# Shaping a nanobody against a DUF2007 protein

The target was a DUF2007 domain-containing protein from Alphaproteobacteria. Its site comprised helical surfaces and an adjoining loop.

Target sequence: MRELLRTNDLVRLSYLEALLKAESIEVMILDGHTSVLEGSAGAIPRRLMVDEEDYHAARQTLEAVGERLDER

Starting nanobody: EVQLVESGGGLVQPGGSLRLSCAASDYLDSFLAVGWYRQAPGKGREFVAAIPSNGRTVYADSVKGRFTISRDNSKNTVYLQMNSLRAEDTAVYYCAAYGADPSGSYYWGQGTQVTVSS

The two are predicted to dock like this:
Amino acid sequence: MRELLRTNDLVRLSYLEALLKAESIEVMILDGHTSVLEGSAGAIPRRLMVDEEDYHAARQTLEAVGERLDER
Amino acid sequence: EVQLVESGGGLVQPGGSLRLSCAASDYLDSFLAVGWYRQAPGKGREFVAAIPSNGRTVYADSVKGRFTISRDNSKNTVYLQMNSLRAEDTAVYYCAAYGADPSGSYYWGQGTQVTVSS
């Protein structure tokens, strides 16, 4: 599994997950059990993960809709 | 500032249909995506459907095959056609637009209530 991005924005994350699934790319969200006490602020960011085989296609999919991804 | 105004919510019986509208104060093509979210009582906001800037519609699994998102650029309006409604679809439905600004902020409407009950 390889990381596409990190975010605390659960609304954005749910959209990006649905976008990748529509392209038949399997995704995993790591740290989805971030402490409720911290909410979306100050918590360890959630990580949107894909298989290494899908990384390039996933990156192109997100960039096609205007997402800017850091090099890793 | 971007404004989004939802309409079309109401009370409907299970198996019924509703069509939601979201009128935007700016051209739809100025956003990276426009779509719908919903929030049931006591739950977080859940993704429903979106039209990204590339025009490919995207749906949450829970609504796929029942809901259809569309847009009319001449009216700066996005629609959500909801068919085969179920009690679990009861929620406040929010129109959302994902801005192209560097912060990547979402713009939200005030919401429209959809209630599915017999």
């Amino acid at each position: 599994m390889r990381e596409l991005l990190r975010t605390n924005d659960l609304v954005r994350l749910s959209y990006l997950e649905a976008l990748l699934k529509a392209e038949s790319i399997e995704v995993m969200i790591l740290d989805g059990h971030t402490s409720v006490l911290e909410g979306s602020a100050g918590a360890i960011p959630r990580r949107l993960m894909v298989d290494e085989e899908d990384y390039h296609a996933a990156r192109q999919t997100l960039e096609a809709v205007g997402e800017r991804l850091d090099e890793r | 500032e971007v404004q989004l105004v939802e309409s079309g919510g109401g009370l409907v019986q299970p198996g019924g249909s509703l069509r939601l509208s979201c009128a935007a104060s700016d051209y739809l093509d100025s956003f990276l995506a426009v779509g719908w979210y919903r929030q049931a009582p006591g739950k977080g906001r859940e993704f429903v459907a979106a039209i990204p800037s590339n025009g490919r519609t995207v749906y949450a699994d829970s609504v796929k095959g029942r809901f259809t998102i569309s847009r009319d650029n001449s009216k700066n309006t996005v629609y959500l056609q909801m068919n085969s409604l179920r009690a679990e679809d009861t929620a406040v439905y929010y129109c959302a637009a994902y801005g192209a600004d560097p912060s990547g902020s979402y713009y939200w409407g005030q919401g429209t209530q959809v209630t599915v009950s017999s």

All structures and binding outcomes here were computational estimates, never measured. Numbering runs sequentially along each chain, without an antibody scheme. Each step made replacements in the binding loops (CDRs) of the parent sequence, the best design so far, which changed only when a variant surpassed it.

## The CDR2 and CDR3 loops

Step 1 made N54M and V58W in CDR2. The starting nanobody had no reliable placement, so neither old residue had known partners. Put simply, the pair made this binder stick less tightly in the prediction. The variant could not be placed either, leaving the loss unexplained.

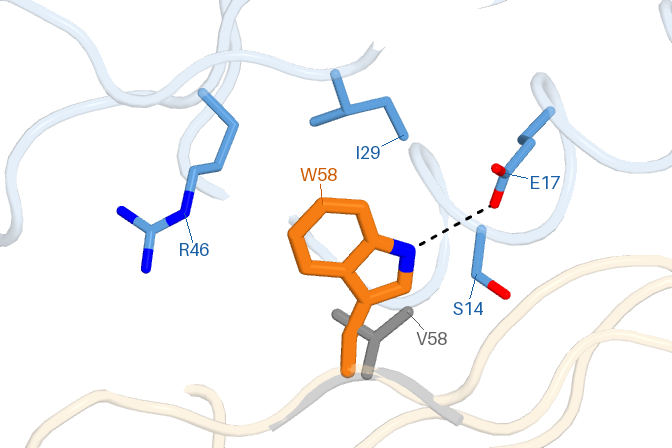
V58W near target Ser14, Glu17, Ile29 and Arg46, with the old binder laid onto the new pose (old side chain gray, new orange, target blue). These views use one predicted model apiece and draw its polar contacts as dashes; the text counts only contacts that most of the models share.

Step 2 made R56K in CDR2 with P102Y and G104Q in CDR3, again without known contacts. Together they made predicted binding stronger and were carried forward. A defined complex emerged: Lys56 formed a salt bridge with target Glu23, Gln104 brushed target Arg68, and Tyr102 had no lasting partner. Charge pairing may have helped, although arginine was also positive.

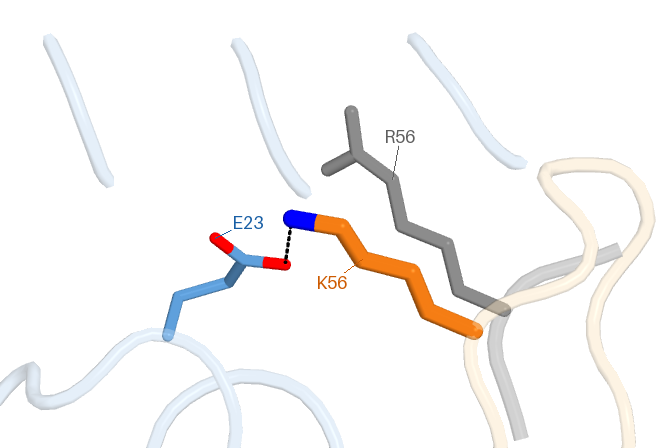
R56K beside target Glu23.

Step 3 combined V58P with G99S and S105T in CDR3. Val58 had rested on target Ala18 and Leu19; the others had no regular partners. With these replacements, computed binding came out weaker than for the parent sequence. The placement became uncertain, and no single replacement could be blamed.

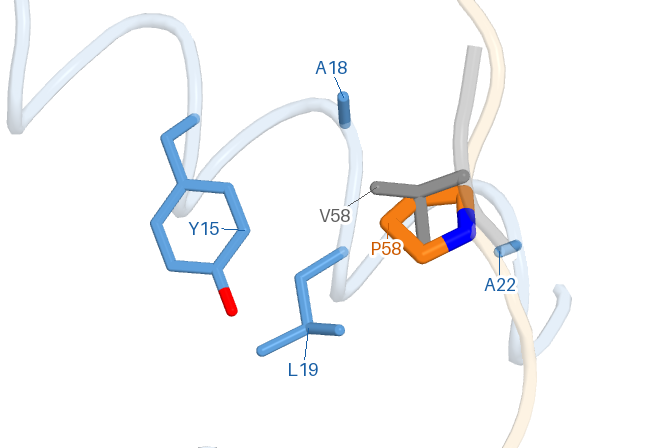
V58P near target Tyr15, Ala18, Leu19 and Ala22.

Step 4 made P52V in CDR2 and Y98S in CDR3. Pro52 had lain against target Tyr15 and Val65, while Tyr98 touched and hydrogen-bonded to target Glu67. Versus the parent sequence, the variant was predicted to be the weaker binder. No dependable complex formed, perhaps because serine was too short to reach across the interface.

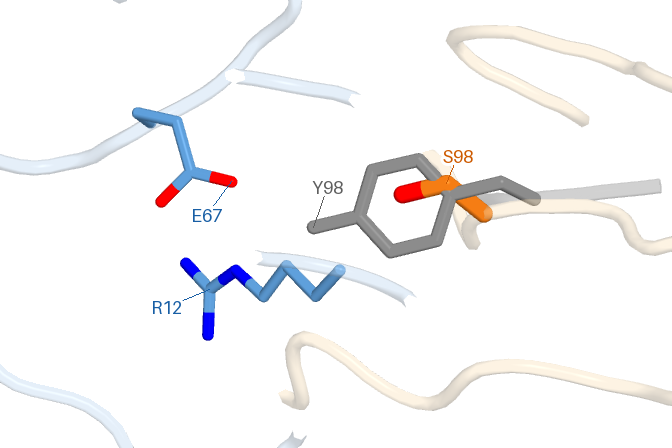
Y98S near target Arg12 and Glu67.

## The surface around target Tyr15

Step 5 introduced L32W and A33F in CDR1, with A50L and T57I in CDR2. Leu32 had contacted target Gly66, Ala33 and Ala50 had met target Tyr15 (Ala33 only lightly), and Thr57 had no consistent partner. In this binder, the set sharply reduced predicted binding. The complex lost definition, possibly because larger side chains crowded the target's tyrosine.

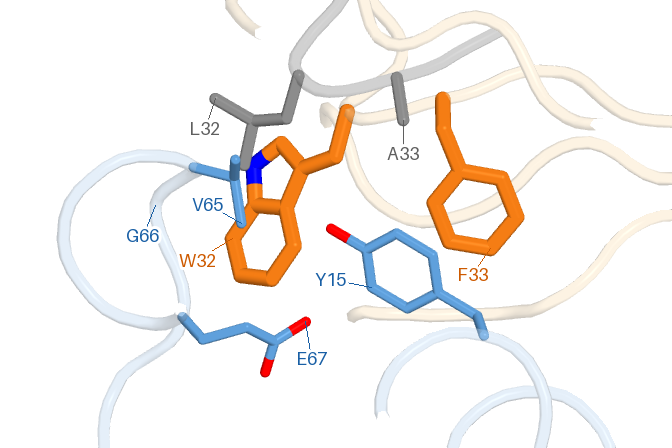
L32W and A33F near target Tyr15, Val65, Gly66 and Glu67.

Step 6 tried A50P, V58R and Y98H, whose old residues had touched target Tyr15, Ala18 and Leu19, and Glu67, respectively. These made the modelled binder stick much less tightly. Its position was unresolved. Arginine plausibly suited the nonpolar patch poorly, and proline may have strained the backbone.

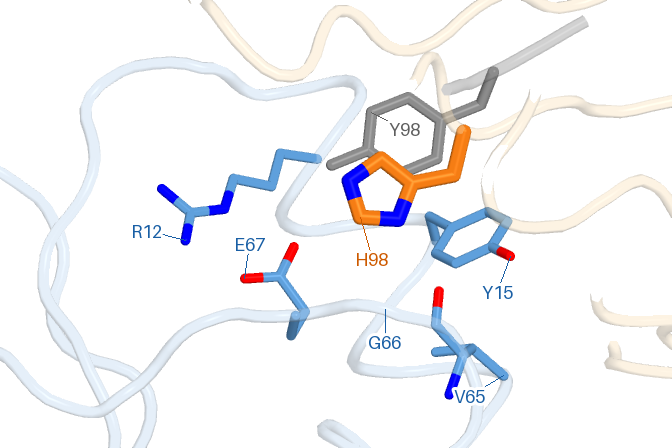
Y98H near target Arg12, Tyr15 and Glu67.

Step 7 made L28I and A33S in CDR1, plus P52R and Y98E. Leu28 had no regular partner and Ala33 had skimmed target Tyr15. Pro52 had contacted target Tyr15 and Val65, and Tyr98 target Glu67. The replacements made predicted binding stronger, giving a new parent sequence. Arg52 lay along target Leu19 and formed a salt bridge with Glu23, while Glu98 formed another with target Arg12. Ile28 and Ser33 behaved like their predecessors. Framework Phe47 gained a backbone hydrogen bond to target Ser14, and the binder's Ala50 gave way to Tyr37 against target Tyr15. Complementary charges probably contributed, though neither was tested alone.

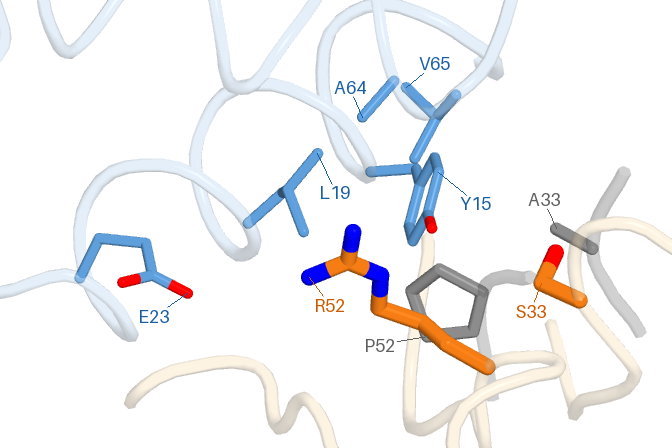
P52R and A33S near target Tyr15, Leu19 and Glu23.

Step 8 paired S33K with Y59H in CDR2. Ser33 had grazed target Tyr15, and Tyr59 target Ala18. Computed binding came out far weaker than for the parent sequence. No trustworthy placement remained; a long, charged lysine may have fitted badly beside the target's ring and positive Arg12.

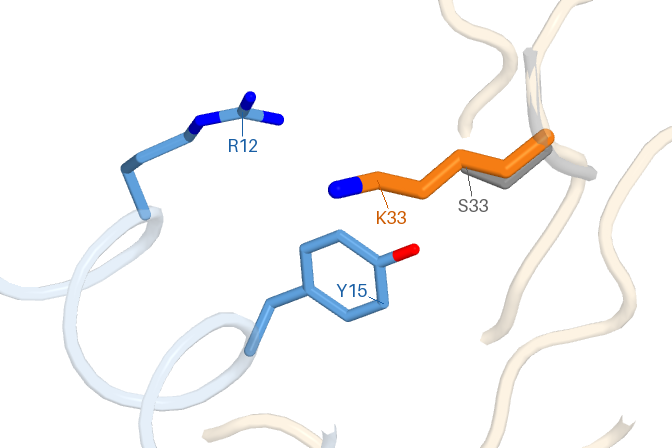
S33K near target Arg12 and Tyr15, with the variant laid onto the earlier pose.

## CDR3 and its neighbours

Step 9 revisited G99S and S105T, where neither old residue steadily touched the target. The variant was predicted to be the stronger binder and became the parent sequence. The new side chains also lacked partners, but Tyr102 now met target Val65, and Gln104 lay against target Arg12 and hydrogen-bonded to Glu67. Binder Leu32 and Tyr37 lost contacts with target Val65 and Tyr15, respectively. The benefit was probably indirect, through the shape of CDR3. Unlike in step 3, the pair came without V58P and on a different parent.

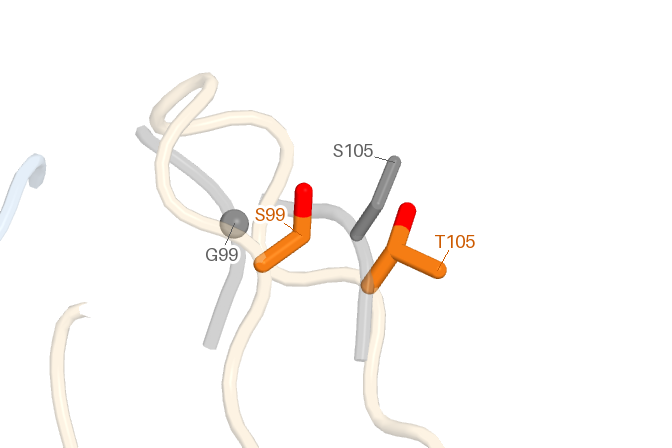
G99S and S105T, with no target residue close enough to draw.

Step 10 made S33T and E98M. Ser33 had lightly touched target Tyr15, and Glu98 had paired with target Arg12. In this binder, the combination greatly reduced predicted binding. The placement turned unreliable. Methionine could not form the salt bridge, and threonine's extra methyl may have added crowding.

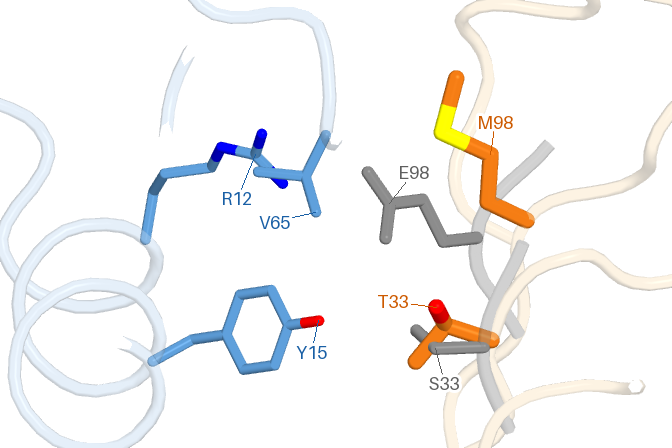
E98M and S33T near target Arg12, Tyr15 and Val65, with the variant laid onto the earlier pose.

Step 11 combined S33P, Y102W and Y106A. Ser33 had skimmed target Tyr15, Tyr102 had covered target Val65 and Gly66, and Tyr106 in CDR3 had hydrogen-bonded to target Arg12. Put simply, the binder was expected to stick far less tightly. No clear complex remained. Removing the ring at 106 may have left a gap, while proline could have distorted CDR1.

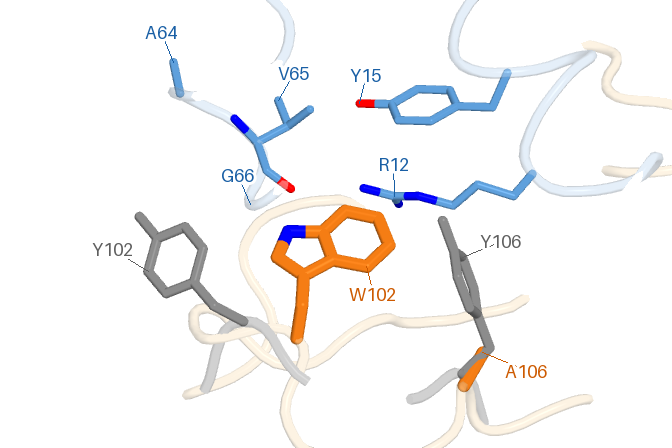
Y102W and Y106A near target Arg12, Tyr15, Val65 and Gly66, with the variant laid onto the earlier pose.

## The helical face and its flanking charges

Step 12 made R52S, V58Y, Y59K and Y106E. On the target, Arg52 had touched Leu19, Val58 both Ala18 and Leu19, Tyr59 the edge of Ala18, and Tyr106 Arg12. The set made predicted binding much weaker. The variant could not be positioned reliably, perhaps because serine gave up contact while tyrosine overfilled the space against the helix.

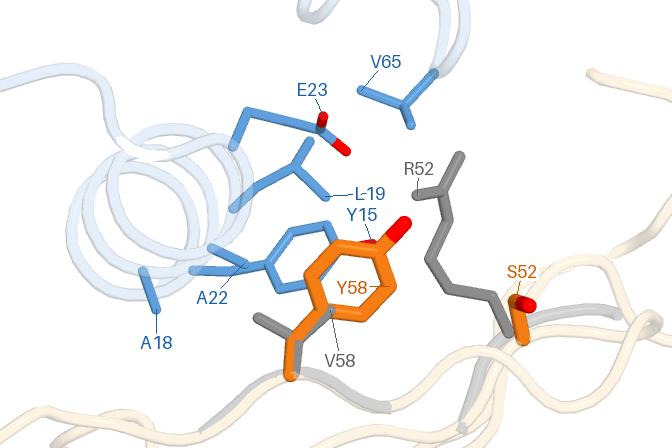
V58Y and R52S near target Ala18, Leu19, Ala22 and Glu23, with the variant laid onto the earlier pose.

Step 13 tried V58F and E98L, replacing residues that had met target Ala18 and Leu19, and target Arg12, respectively. With these, computed binding came out far below the parent sequence. The arrangement was again uncertain. A bulky ring at 58 and the loss of a polar group at 98 were both plausible causes.

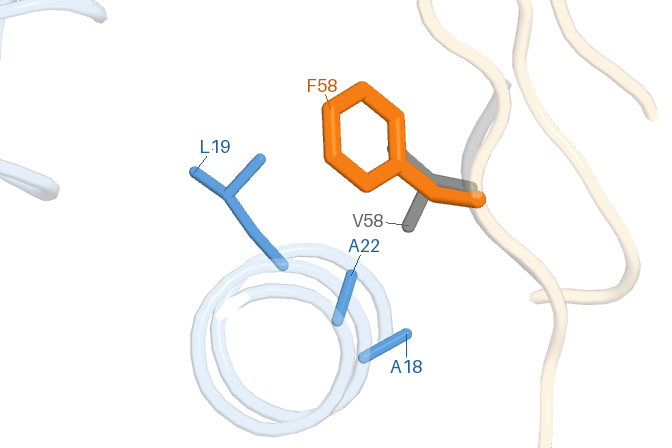
V58F near target Ala18, Leu19 and Ala22, with the variant laid onto the earlier pose.

Step 14 made R52P, K56R, E98R and Q104G. Arg52 had touched target Leu19, and Lys56 by now lacked a steady partner. Glu98 and Gln104 had both engaged target Arg12, with Gln104 also bonding to Glu67. Versus the parent sequence, this was predicted to be a much weaker binder. The nanobody shifted: Pro52 met target Tyr15 and Val65, and Arg56 paired with target Glu23. Arg98 formed a salt bridge with target Glu67 but pressed against the like-charged Arg12. Gly104 had no partner, and framework Asp61 lost its salt bridge to target Lys21. Repulsion and lost contacts apparently outweighed the new pairings.

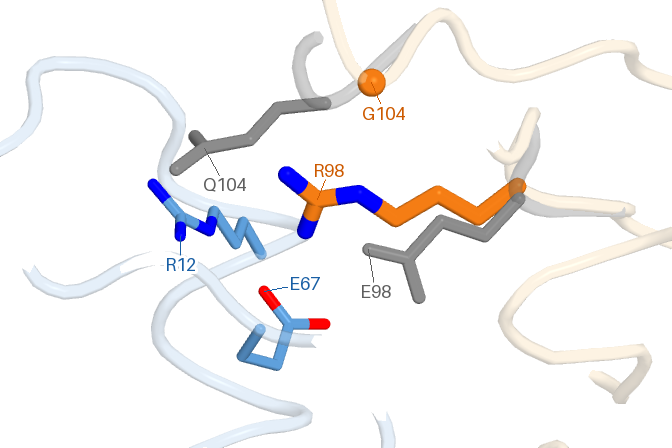
E98R and Q104G near target Arg12 and Glu67, with the old binder laid onto the new pose.

Step 15 paired E98Y with Q104S, at the same two CDR3 residues that had held target Arg12 and Glu67. In this binder, they reduced predicted binding severely. No convincing placement was found. Tyrosine at 98 had been workable in an earlier parent, so weakening two links to the target's arginine at once may have mattered.

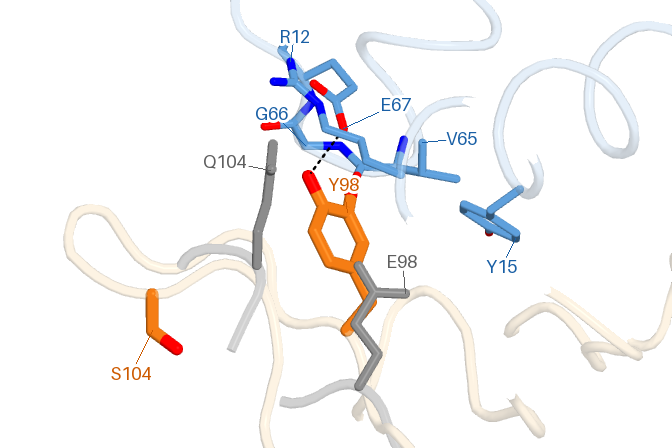
E98Y and Q104S near target Arg12, Tyr15 and Glu67.

Step 16 made Y59L, Y102L and Q104S. Tyr59 had brushed target Ala18, Tyr102 had covered target Val65 and Gly66, and Gln104 had spanned target Arg12 and Glu67. The trio made the binder stick less tightly in the model. Leu59 still grazed target Ala18, and Ser104 kept the hydrogen bond to target Glu67 but no longer touched Arg12. Leu102 had no lasting contact. The smaller CDR3 side chains probably covered too little surface, even though Arg52 regained its salt bridge to target Glu23.

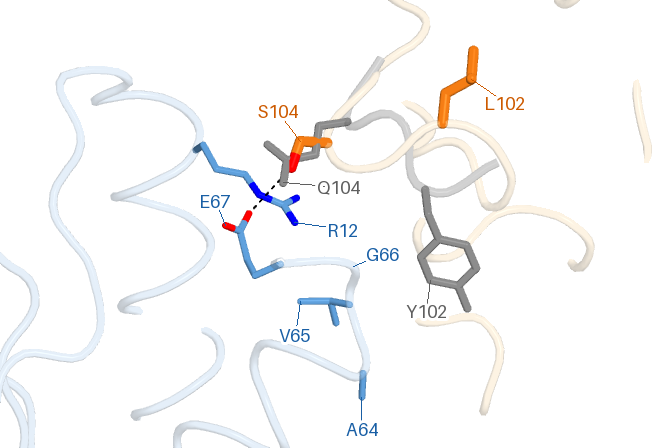
Q104S and Y102L near target Arg12, Val65, Gly66 and Glu67.

Step 17 combined S53R in CDR2 with V58P and Y106F. Ser53 had no regular partner, Val58 had rested on target Ala18 and Leu19, and Tyr106 had hydrogen-bonded to target Arg12. The replacements made predicted binding stronger and were kept. Pro58 extended the helix contact to target Ala22, Phe106 settled against target Tyr15, and Arg53 stayed unengaged. Ser33 gained a hydrogen bond to target Tyr15, and Arg52 paired with target Glu23. Better nonpolar fit may have offset the loss of Glu98's salt bridge and Asp61's approach to the like-charged target Glu17. Proline had featured in the weaker variant of step 3, so its value probably depended on context.

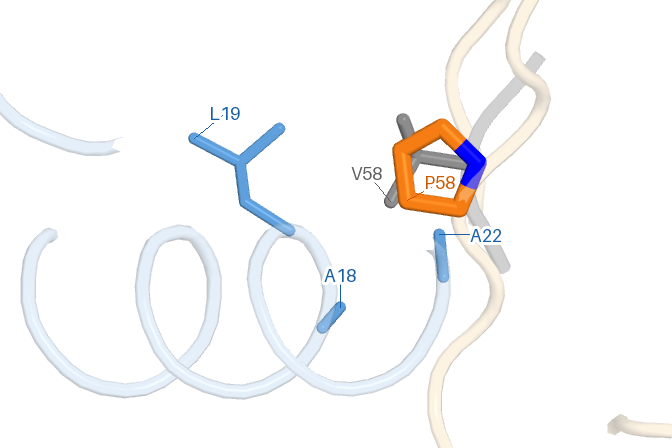
V58P beside target Ala18, Leu19 and Ala22.

## The assembled interface

Step 17 gave the best design, with a confidently modelled interface and predicted binding far stronger than at the start.

Final nanobody: EVQLVESGGGLVQPGGSLRLSCAASDYIDSFLSVGWYRQAPGKGREFVAAIRRNGKTPYADSVKGRFTISRDNSKNTVYLQMNSLRAEDTAVYYCAAESADYSQTFYWGQGTQVTVSS

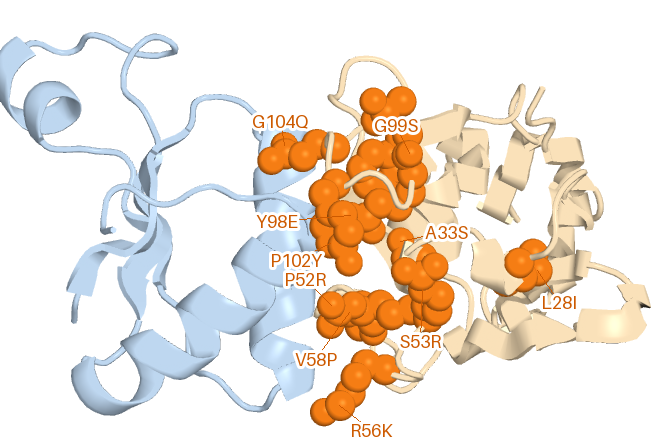
The final complex, with the target pale blue, the binder pale orange and side chains differing from the start as orange spheres.

The predictions favored enclosing target Tyr15 with a small hydrogen-bonding Ser33, aromatic Phe47 and Phe106, and Glu98, which finally hydrogen-bonded to that tyrosine. Target Ala18, Leu19 and Ala22 suited a compact, nonpolar residue at binder position 58, and framework Tyr37 covered target Val11. Around this core, binder Arg52 and Lys56 matched target Glu23, and Asp61 matched target Lys21. In CDR3, a long, polar Gln104 linked target Arg12 and Glu67, while aromatic Tyr102 covered target Ala64 and Gly66.

The predictions disfavored anything bulkier than serine at binder position 33, large side chains at 58, giving up glutamate at 98, and shortening the residues at 102 and 104. Because replacements always came in groups, these preferences remained inferences.